# A minibinder on the helical face of a hydrolase

The surface this binder covers is mostly helical. One target helix offers a tyrosine followed by small threonine and alanine side chains, then runs into an acidic loop. Neighbouring helices add hydrophobic patches, and a basic stretch near the N-terminus borders the site. The target is L-2-amino-thiazoline-4-carboxylic acid hydrolase from Pseudonocardiaceae, and its partner is a 93-residue minibinder.

Target sequence: MERAGRPARARVRTEKDTTTVNEQIIELFRAHLADRVPATELDDGVARVVALVGGDSPHLALTATVVAGYRALLGRVPREQALLLVAQAFHEPLRPYVHDTTKAALDAADDPFRVITDVSKDREENYFGADFAFARSSDEDSYLVDVTRCFYVEVLAACGVPELGPVFCEFDASWIGAIDRDRHGVDFTRPTTIARGGATCPFHFRRTGRRRA

Starting binder sequence: GSKEIVERLGEAKIEFKKNAPDLGTQAKEFKKFLNAAKDLYDEIKDSDDLFFVENFKELVEYFEEFLEDIRENPDEPLDTDGVLAEVFLFFNF

This is the structural model for those sequences.
Amino acid sequence: MERAGRPARARVRTEKDTTTVNEQIIELFRAHLADRVPATELDDGVARVVALVGGDSPHLALTATVVAGYRALLGRVPREQALLLVAQAFHEPLRPYVHDTTKAALDAADDPFRVITDVSKDREENYFGADFAFARSSDEDSYLVDVTRCFYVEVLAACGVPELGPVFCEFDASWIGAIDRDRHGVDFTRPTTIARGGATCPFHFRRTGRRRA
Amino acid sequence: GSKEIVERLGEAKIEFKKNAPDLGTQAKEFKKFLNAAKDLYDEIKDSDDLFFVENFKELVEYFEEFLEDIRENPDEPLDTDGVLAEVFLFFNF
Repeated sequence: MERAGRPARARVRTEKDTTTVNEQIIELFRAHLADRVPATELDDGVARVVALVGGDSPHLALTATVVAGYRALLGRVPREQALLLVAQAFHEPLRPYVHDTTKAALDAADDPFRVITDVSKDREENYFGADFAFARSSDEDSYLVDVTRCFYVEVLAACGVPELGPVFCEFDASWIGAIDRDRHGVDFTRPTTIARGGATCPFHFRRTGRRRA
Repeated sequence: GSKEIVERLGEAKIEFKKNAPDLGTQAKEFKKFLNAAKDLYDEIKDSDDLFFVENFKELVEYFEEFLEDIRENPDEPLDTDGVLAEVFLFFNF
């Protein structure tokens, strides 16, 4: 018997694990750097980060790959250009895909707020998982999540490259930019992130009131 | 590209919502939606965008499982927003 009240997600759920998702992102990232950075140099750089950080997090391989790509680019171009190129390789492969699929789902939804907040809750629990910490507050009209500990920031600090933090934060720009406040009736804000010096990363969703489709 | 395909899938979902007004027809109307998704997969399966093709194939498999859930729960209204959340998660990790 289902719980009283509205179920959070459909009874039949997708089964996409974190490791598989991150491997796909890694492959696209590597392909976008292939003409600048030899694969063996990336492999060696990844191995060094994995050895330094250790553990069994499903997020380590992706984080290590971005660090290795950045370090390899630093050997070839000035730091500001290395940041730009690594950000492009990380963001561009999926940016239109993530943006367009997010927008299409919200455009089609009867209640876009419910759709995006159900997705957010699932990502927190089933994608980000125990490597991140969350403080949550919600009611009928708002879902307010503060990330209080970020695995990416911790690894980047351990690697001495905290400047990569905003690069990881900006990966979210693709789905954030797909939310149309007026069309979807959803007000999303993230005024700070841990990587940029904030105490938390507030992912705050609020209903804006009545909305025309 | 992926944008065009996602838009076509969204259009098929809108058509499904117009045509499935009651509990007695949900499985039949969802089957029509599933067939539209399979046809769309057939259009793209030879694409060079291997990430999108593989993810879309798995999404079609999800829809097949969801059809069985509809059949096993004939007294429950179809939660189209719940399905959209699963589609969203499938494409956006």

All structures and outcomes here are computed predictions, and real binding may differ. Each design is made from the best so far, called the current lead, and is compared with it.

## The hydrophobic face along the target helices

The first design carries F88I, in binder helix 4, and predicted affinity rises. F88 lies against target T102, A105, I116 and V119. Isoleucine keeps all of these except I116, and nearby binder L84 now reaches target A105. A smaller aliphatic side chain may let the helices settle together more comfortably than the ring does. This design becomes the current lead.

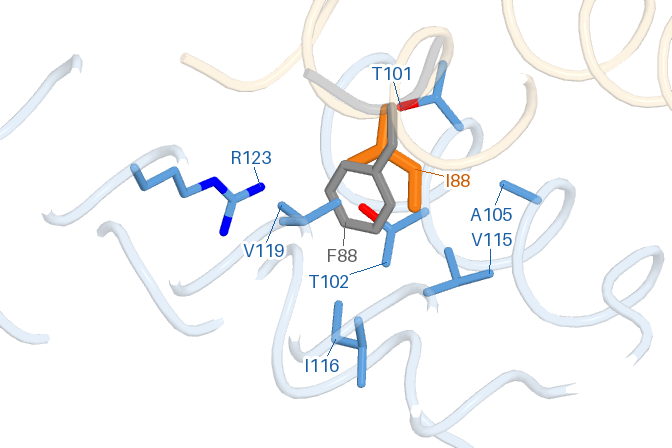
F88I among target T102, A105, I116 and V119, with the old side chain in gray, the new one in orange and target residues in blue. The close-ups each come from a single predicted structure, whose polar contacts are dashed; only those that persist from model to model count as bonds in the text.

With F51N, in binder helix 3, predicted affinity falls. The phenylalanine spans target Q24, L28, L94 and Y97, whereas asparagine only grazes Q24. Polar contacts appear elsewhere, including a hydrogen bond from binder N55 to target Y97 in place of one from binder D49, but they apparently cannot make up for uncovering a largely nonpolar patch. F51 stays.

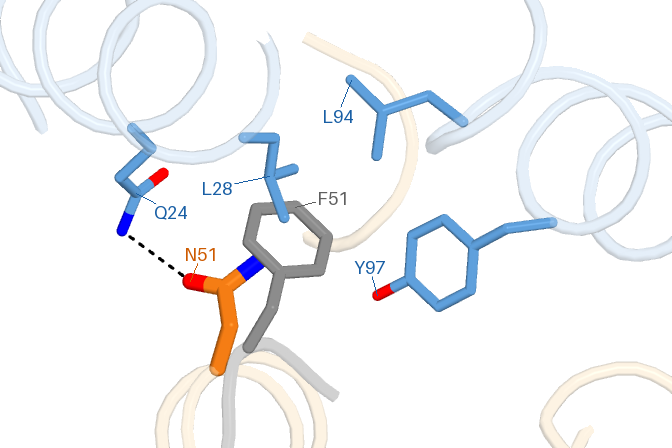
F51N beside target Q24, L28, L94 and Y97.

V6F+F90Q changes binder helices 1 and 4 together, and predicted affinity rises sharply. V6 touches target T101 and A104; the larger F6 rests against Y97, D100 and T101. Binder S2 and K3 also gain hydrogen bonds to target D100, and binder K13 gains a salt bridge to target D110. At binder position 90, glutamine gives up packing against target T14 but keeps the backbone hydrogen bond to K16.

Better seating of helix 1 is a plausible explanation, although neither mutation is tested alone. Both pass into the current lead.

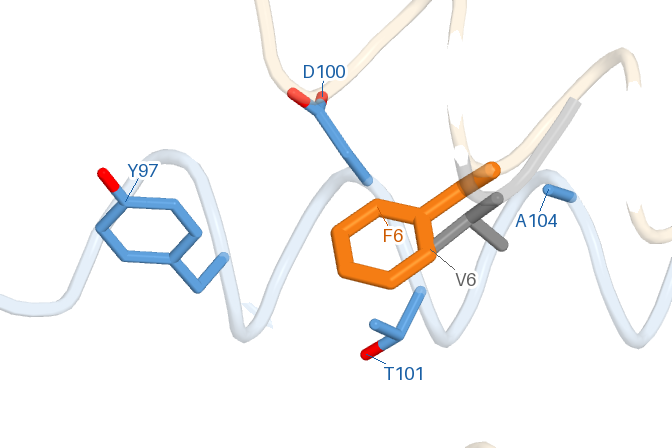
V6F with target Y97, D100, T101 and A104.

## The binder's C-terminal end and the polar rim

F93W enlarges the binder's terminal residue and leaves predicted affinity about the same. F93 contacts target V21, I25 and L94. Tryptophan retains these, extends to K16 and Y127, and makes a backbone hydrogen bond to R123. The extra reach brings no clear benefit, perhaps because phenylalanine already covers the useful hydrophobic surface. The current lead keeps F93.

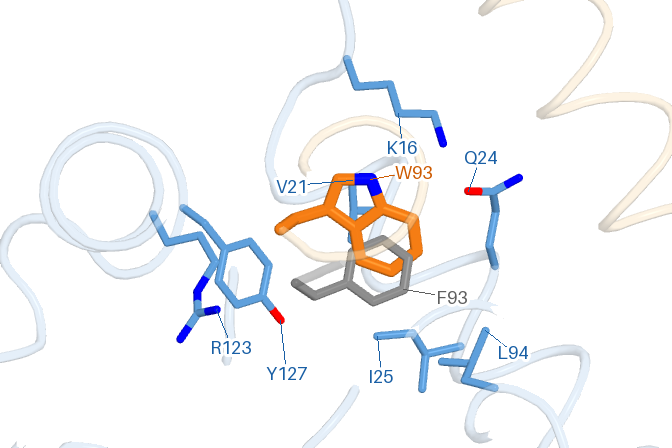
F93W surrounded by target K16, V21, I25, L94, R123 and Y127.

Reversing a charge in binder helix 3 with E54R makes little difference to predicted affinity. E54 has no lasting contact with the target, and arginine merely brushes target Q24, while binder N55 gains a hydrogen bond to that same glutamine. Position 54 probably faces enough solvent to accept either charge. The mutation is not kept.

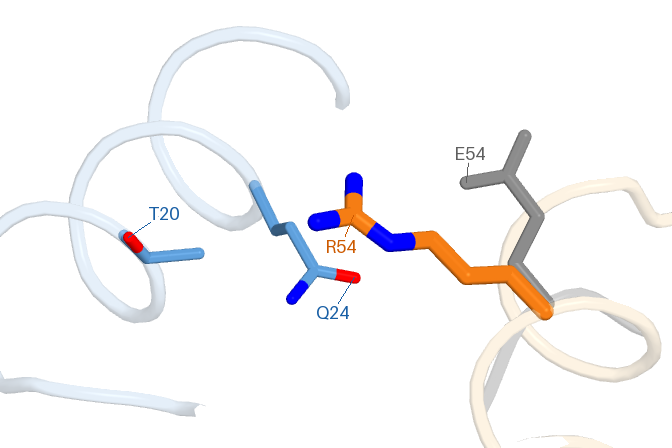
E54R near target T20 and Q24.

The next design pairs two mutations in binder helix 4, E86Q+F91M, and predicted affinity falls. E86 only skims target A10 and R13, while glutamine lies against R13 and hydrogen-bonds to the backbone of T14. F91 contacts target Y97 and T101, but methionine holds only T101. Binder helix 1 suffers too: F6 loses target Y97 and D100, and binder I14 loses target A108.

Reduced aromatic packing around target Y97 may outweigh the gains, which include new salt bridges to target R11, but the pair cannot show which mutation is responsible. Neither is carried forward.

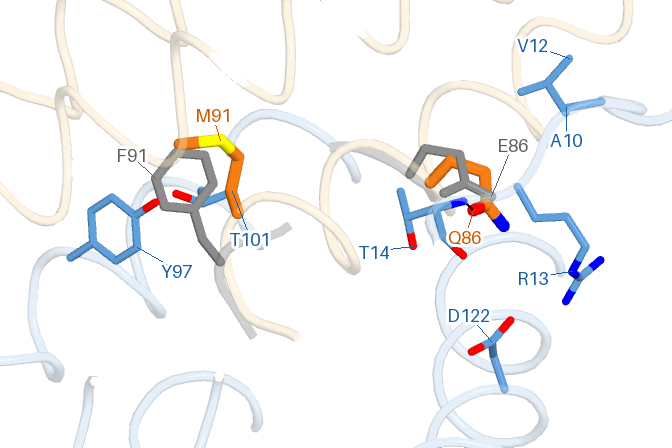
E86Q+F91M with target A10, R13, T14, Y97 and T101.

After N92F, in the binder's C-terminal loop, predicted affinity holds roughly steady. Asparagine sits against target V98 and W175, and phenylalanine adds V119 and R123. More nonpolar contact might be expected to help, and the contacts do not explain why it does not. N92 remains.

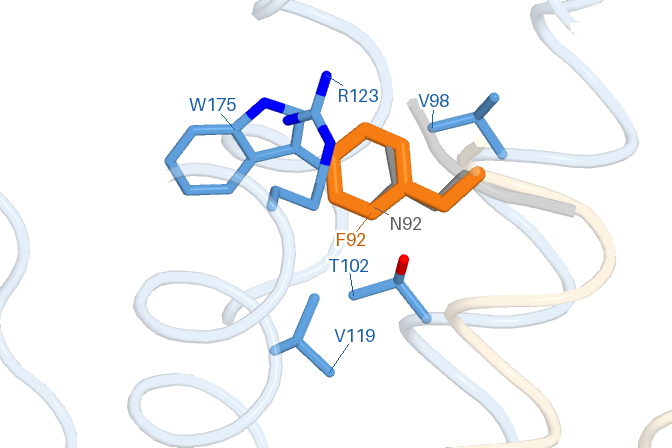
N92F among target V98, V119, R123 and W175.

E65D shortens an acidic side chain in binder helix 3, with no appreciable change in predicted affinity. The glutamate has no consistent partner on the target. Aspartate forms a salt bridge with target R11 but also comes close to the negatively charged E15, so attraction and repulsion may offset each other. The current lead is unchanged.

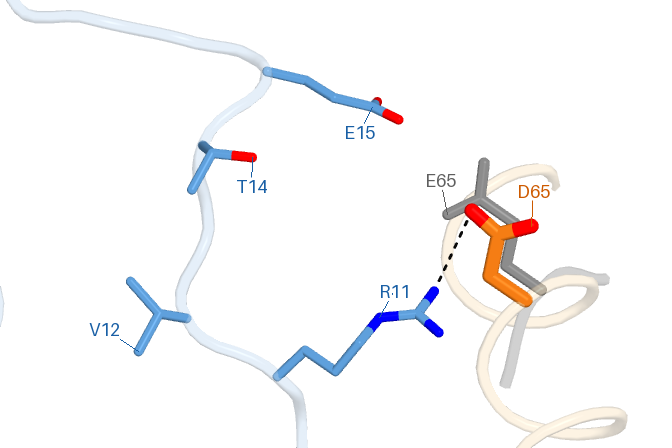
E65D beside target R11, V12, T14 and E15.

## Where binder helices 1 and 4 meet the target

With F6R+D79T, predicted affinity falls steeply. In the current lead, F6 covers target Y97, D100 and T101, and the binder loop residue D79 forms a salt bridge with target R114. The variant cannot be placed reliably on the target, so its contacts are unknown. Exchanging a packed ring for a charged chain could be costly, as could removing the acid that pairs with R114. Both mutations are dropped.

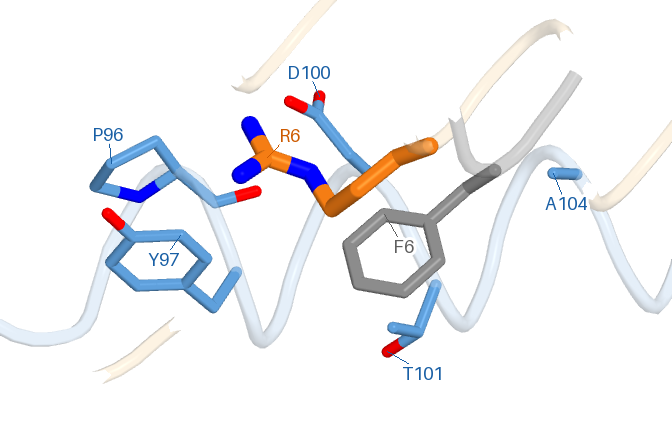
F6R, with the variant laid onto the earlier design's pose, near target Y97, D100, T101 and A104.

F6S+I88N puts polar side chains into binder helices 1 and 4, and the result is a large fall in predicted affinity. Serine keeps contact with target D100 but loses Y97 and T101. N88 still touches target T102 and V119 and adds hydrogen bonds to T101 and T102, while losing A105.

A polar group must shed water to enter an interface, so a new hydrogen bond is not necessarily a net gain. That cost and the missing ring may both contribute, in unknown shares. The current lead retains F6 and I88.

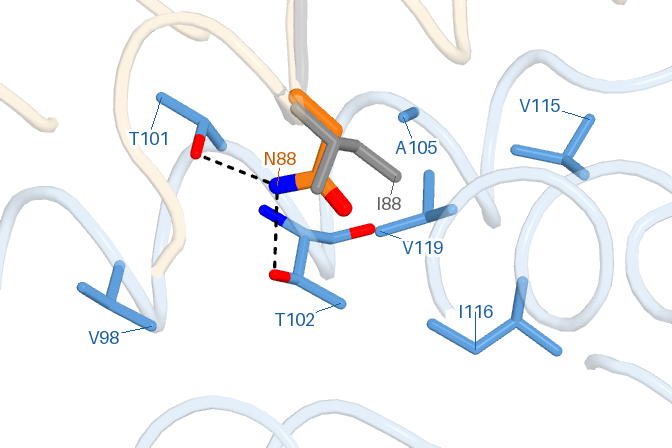
I88N among target T101, T102, A105 and V119.

E86D, in binder helix 4, leaves predicted affinity essentially level. The shorter acid trades glancing contacts with target A10 and R13 for packing against R11. This arginine-rich edge seems to accommodate either length of side chain, and E86 stays.

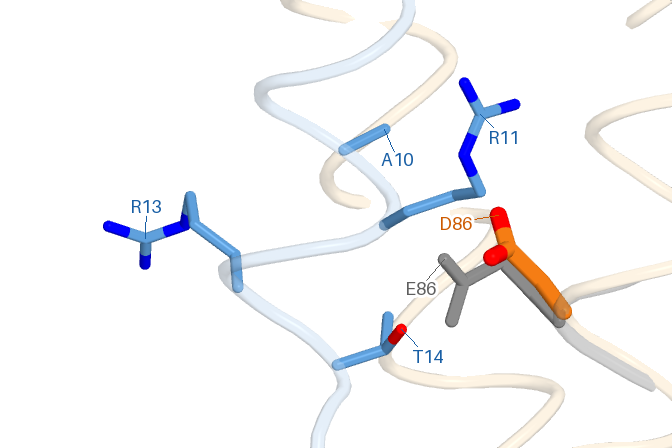
E86D near target A10, R11, R13 and T14.

Trimming the binder with I88V also has little effect on predicted affinity. Valine keeps target V119 but no longer reaches T102 or A105. Taken with F88I, this suggests that a compact, branched hydrophobic residue suits the site, and that touching every neighbour is unnecessary. Isoleucine remains in the current lead.

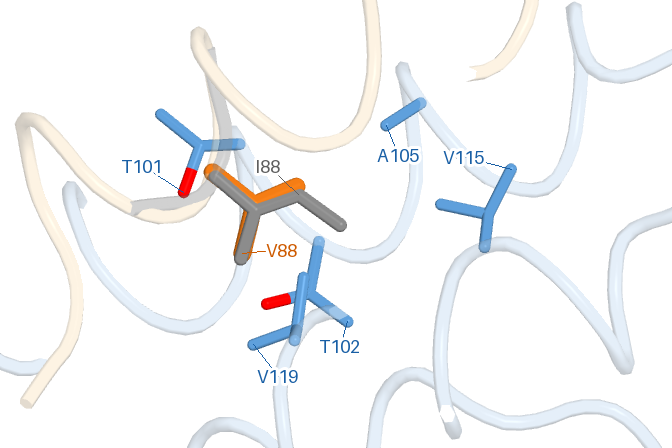
I88V with target T102, A105 and V119.

## The flanks of the interface

F51D places an acid in binder helix 3, and predicted affinity falls a long way. Aspartate touches target Q24, loses L28, L94 and Y97, and sits near the like charge of E27. Binder F6 and I14 also lose their contacts with target Y97 and A108, respectively.

Asparagine and aspartate are similar in size, and both leave the hydrophobic patch uncovered. The heavier penalty for aspartate plausibly comes from its charge, which is harder to strip of water and is repelled by target E27. F51 is kept.

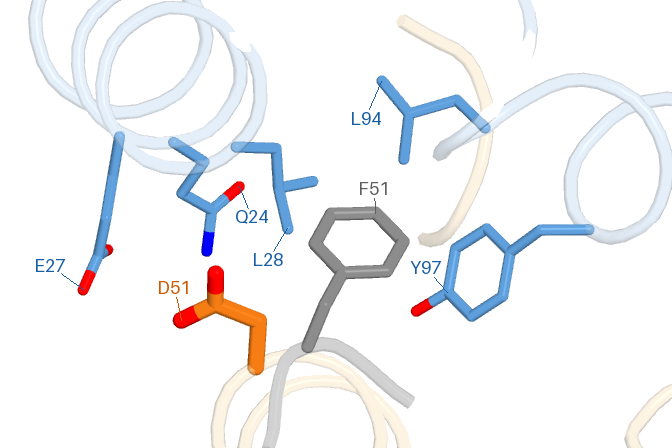
F51D beside target Q24, E27, L28, L94 and Y97.

When binder helix 1 receives K13F, predicted affinity rises. The lysine hydrogen-bonds to the backbone of target A108 and forms a salt bridge with D110, whereas phenylalanine makes no persistent target contact. Binder K17 takes over the hydrogen bond to A108, and binder D81 gains packing against target R114.

The direct contacts do not explain the improvement. An indirect effect on how the binder's helices sit is possible but unproven. This design becomes the current lead.

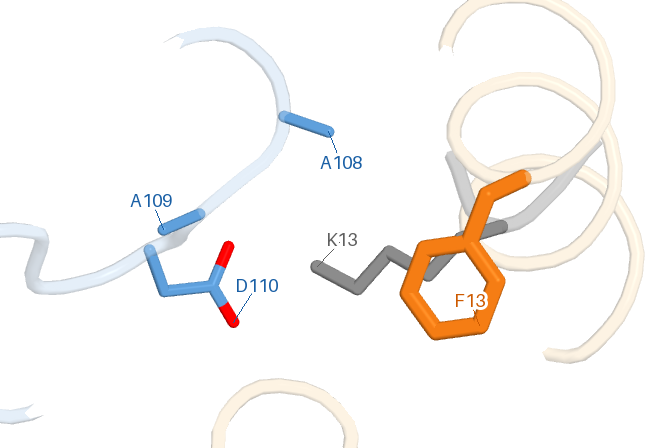
K13F near target A108, A109 and D110.

F66H+Q90E, in binder helices 3 and 4, yields about the same predicted affinity. Histidine loses the contact that F66 makes with target A10. Q90 only lightly touches target T14 and K16 in the current lead, while glutamate makes a salt bridge and a backbone hydrogen bond with K16. A loss and a gain may cancel, or both may be minor. Neither mutation is adopted.

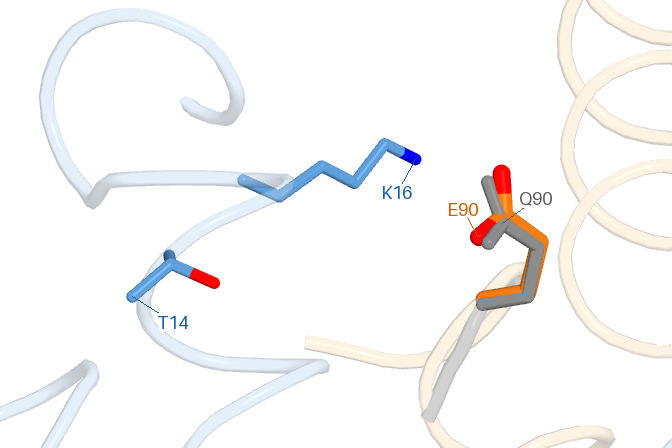
Q90E with target T14 and K16.

## The interface as a whole

The best design of the series carries V6F+K13F+F88I+F90Q. Its predicted affinity is far above that of the starting binder, and its interface is modelled with confidence.

Final binder sequence: GSKEIFERLGEAFIEFKKNAPDLGTQAKEFKKFLNAAKDLYDEIKDSDDLFFVENFKELVEYFEEFLEDIRENPDEPLDTDGVLAEVILQFNF

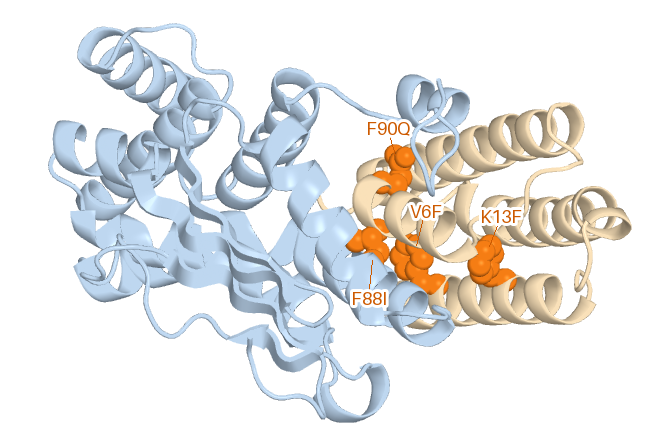
The whole final complex, with the target in pale blue, the binder in pale orange and side chains that differ from the start as orange spheres.

The predictions favor a binder that surrounds target Y97 with aromatic side chains. The clearest case is binder F51, which also covers target L28 and L94. Phenylalanine is favored at binder positions 6 and 91 too, although that evidence comes only from paired mutations. At binder position 88, facing target V119, isoleucine is preferred to phenylalanine, and valine does about as well as isoleucine. Phenylalanine is preferred to lysine at binder position 13, for reasons that remain unclear.

The rim is more permissive. Binder position 90 accepts glutamine or glutamate in the combinations tried, while added salt bridges along the target's basic stretch and larger rings at binder positions 92 and 93 bring no clear predicted gain. The predictions argue most directly against a small polar residue at binder position 51, above all an acid next to target E27. Less directly, they warn against polar or charged residues at binder position 6, asparagine at 88, and giving up the salt bridge between binder D79 and target R114.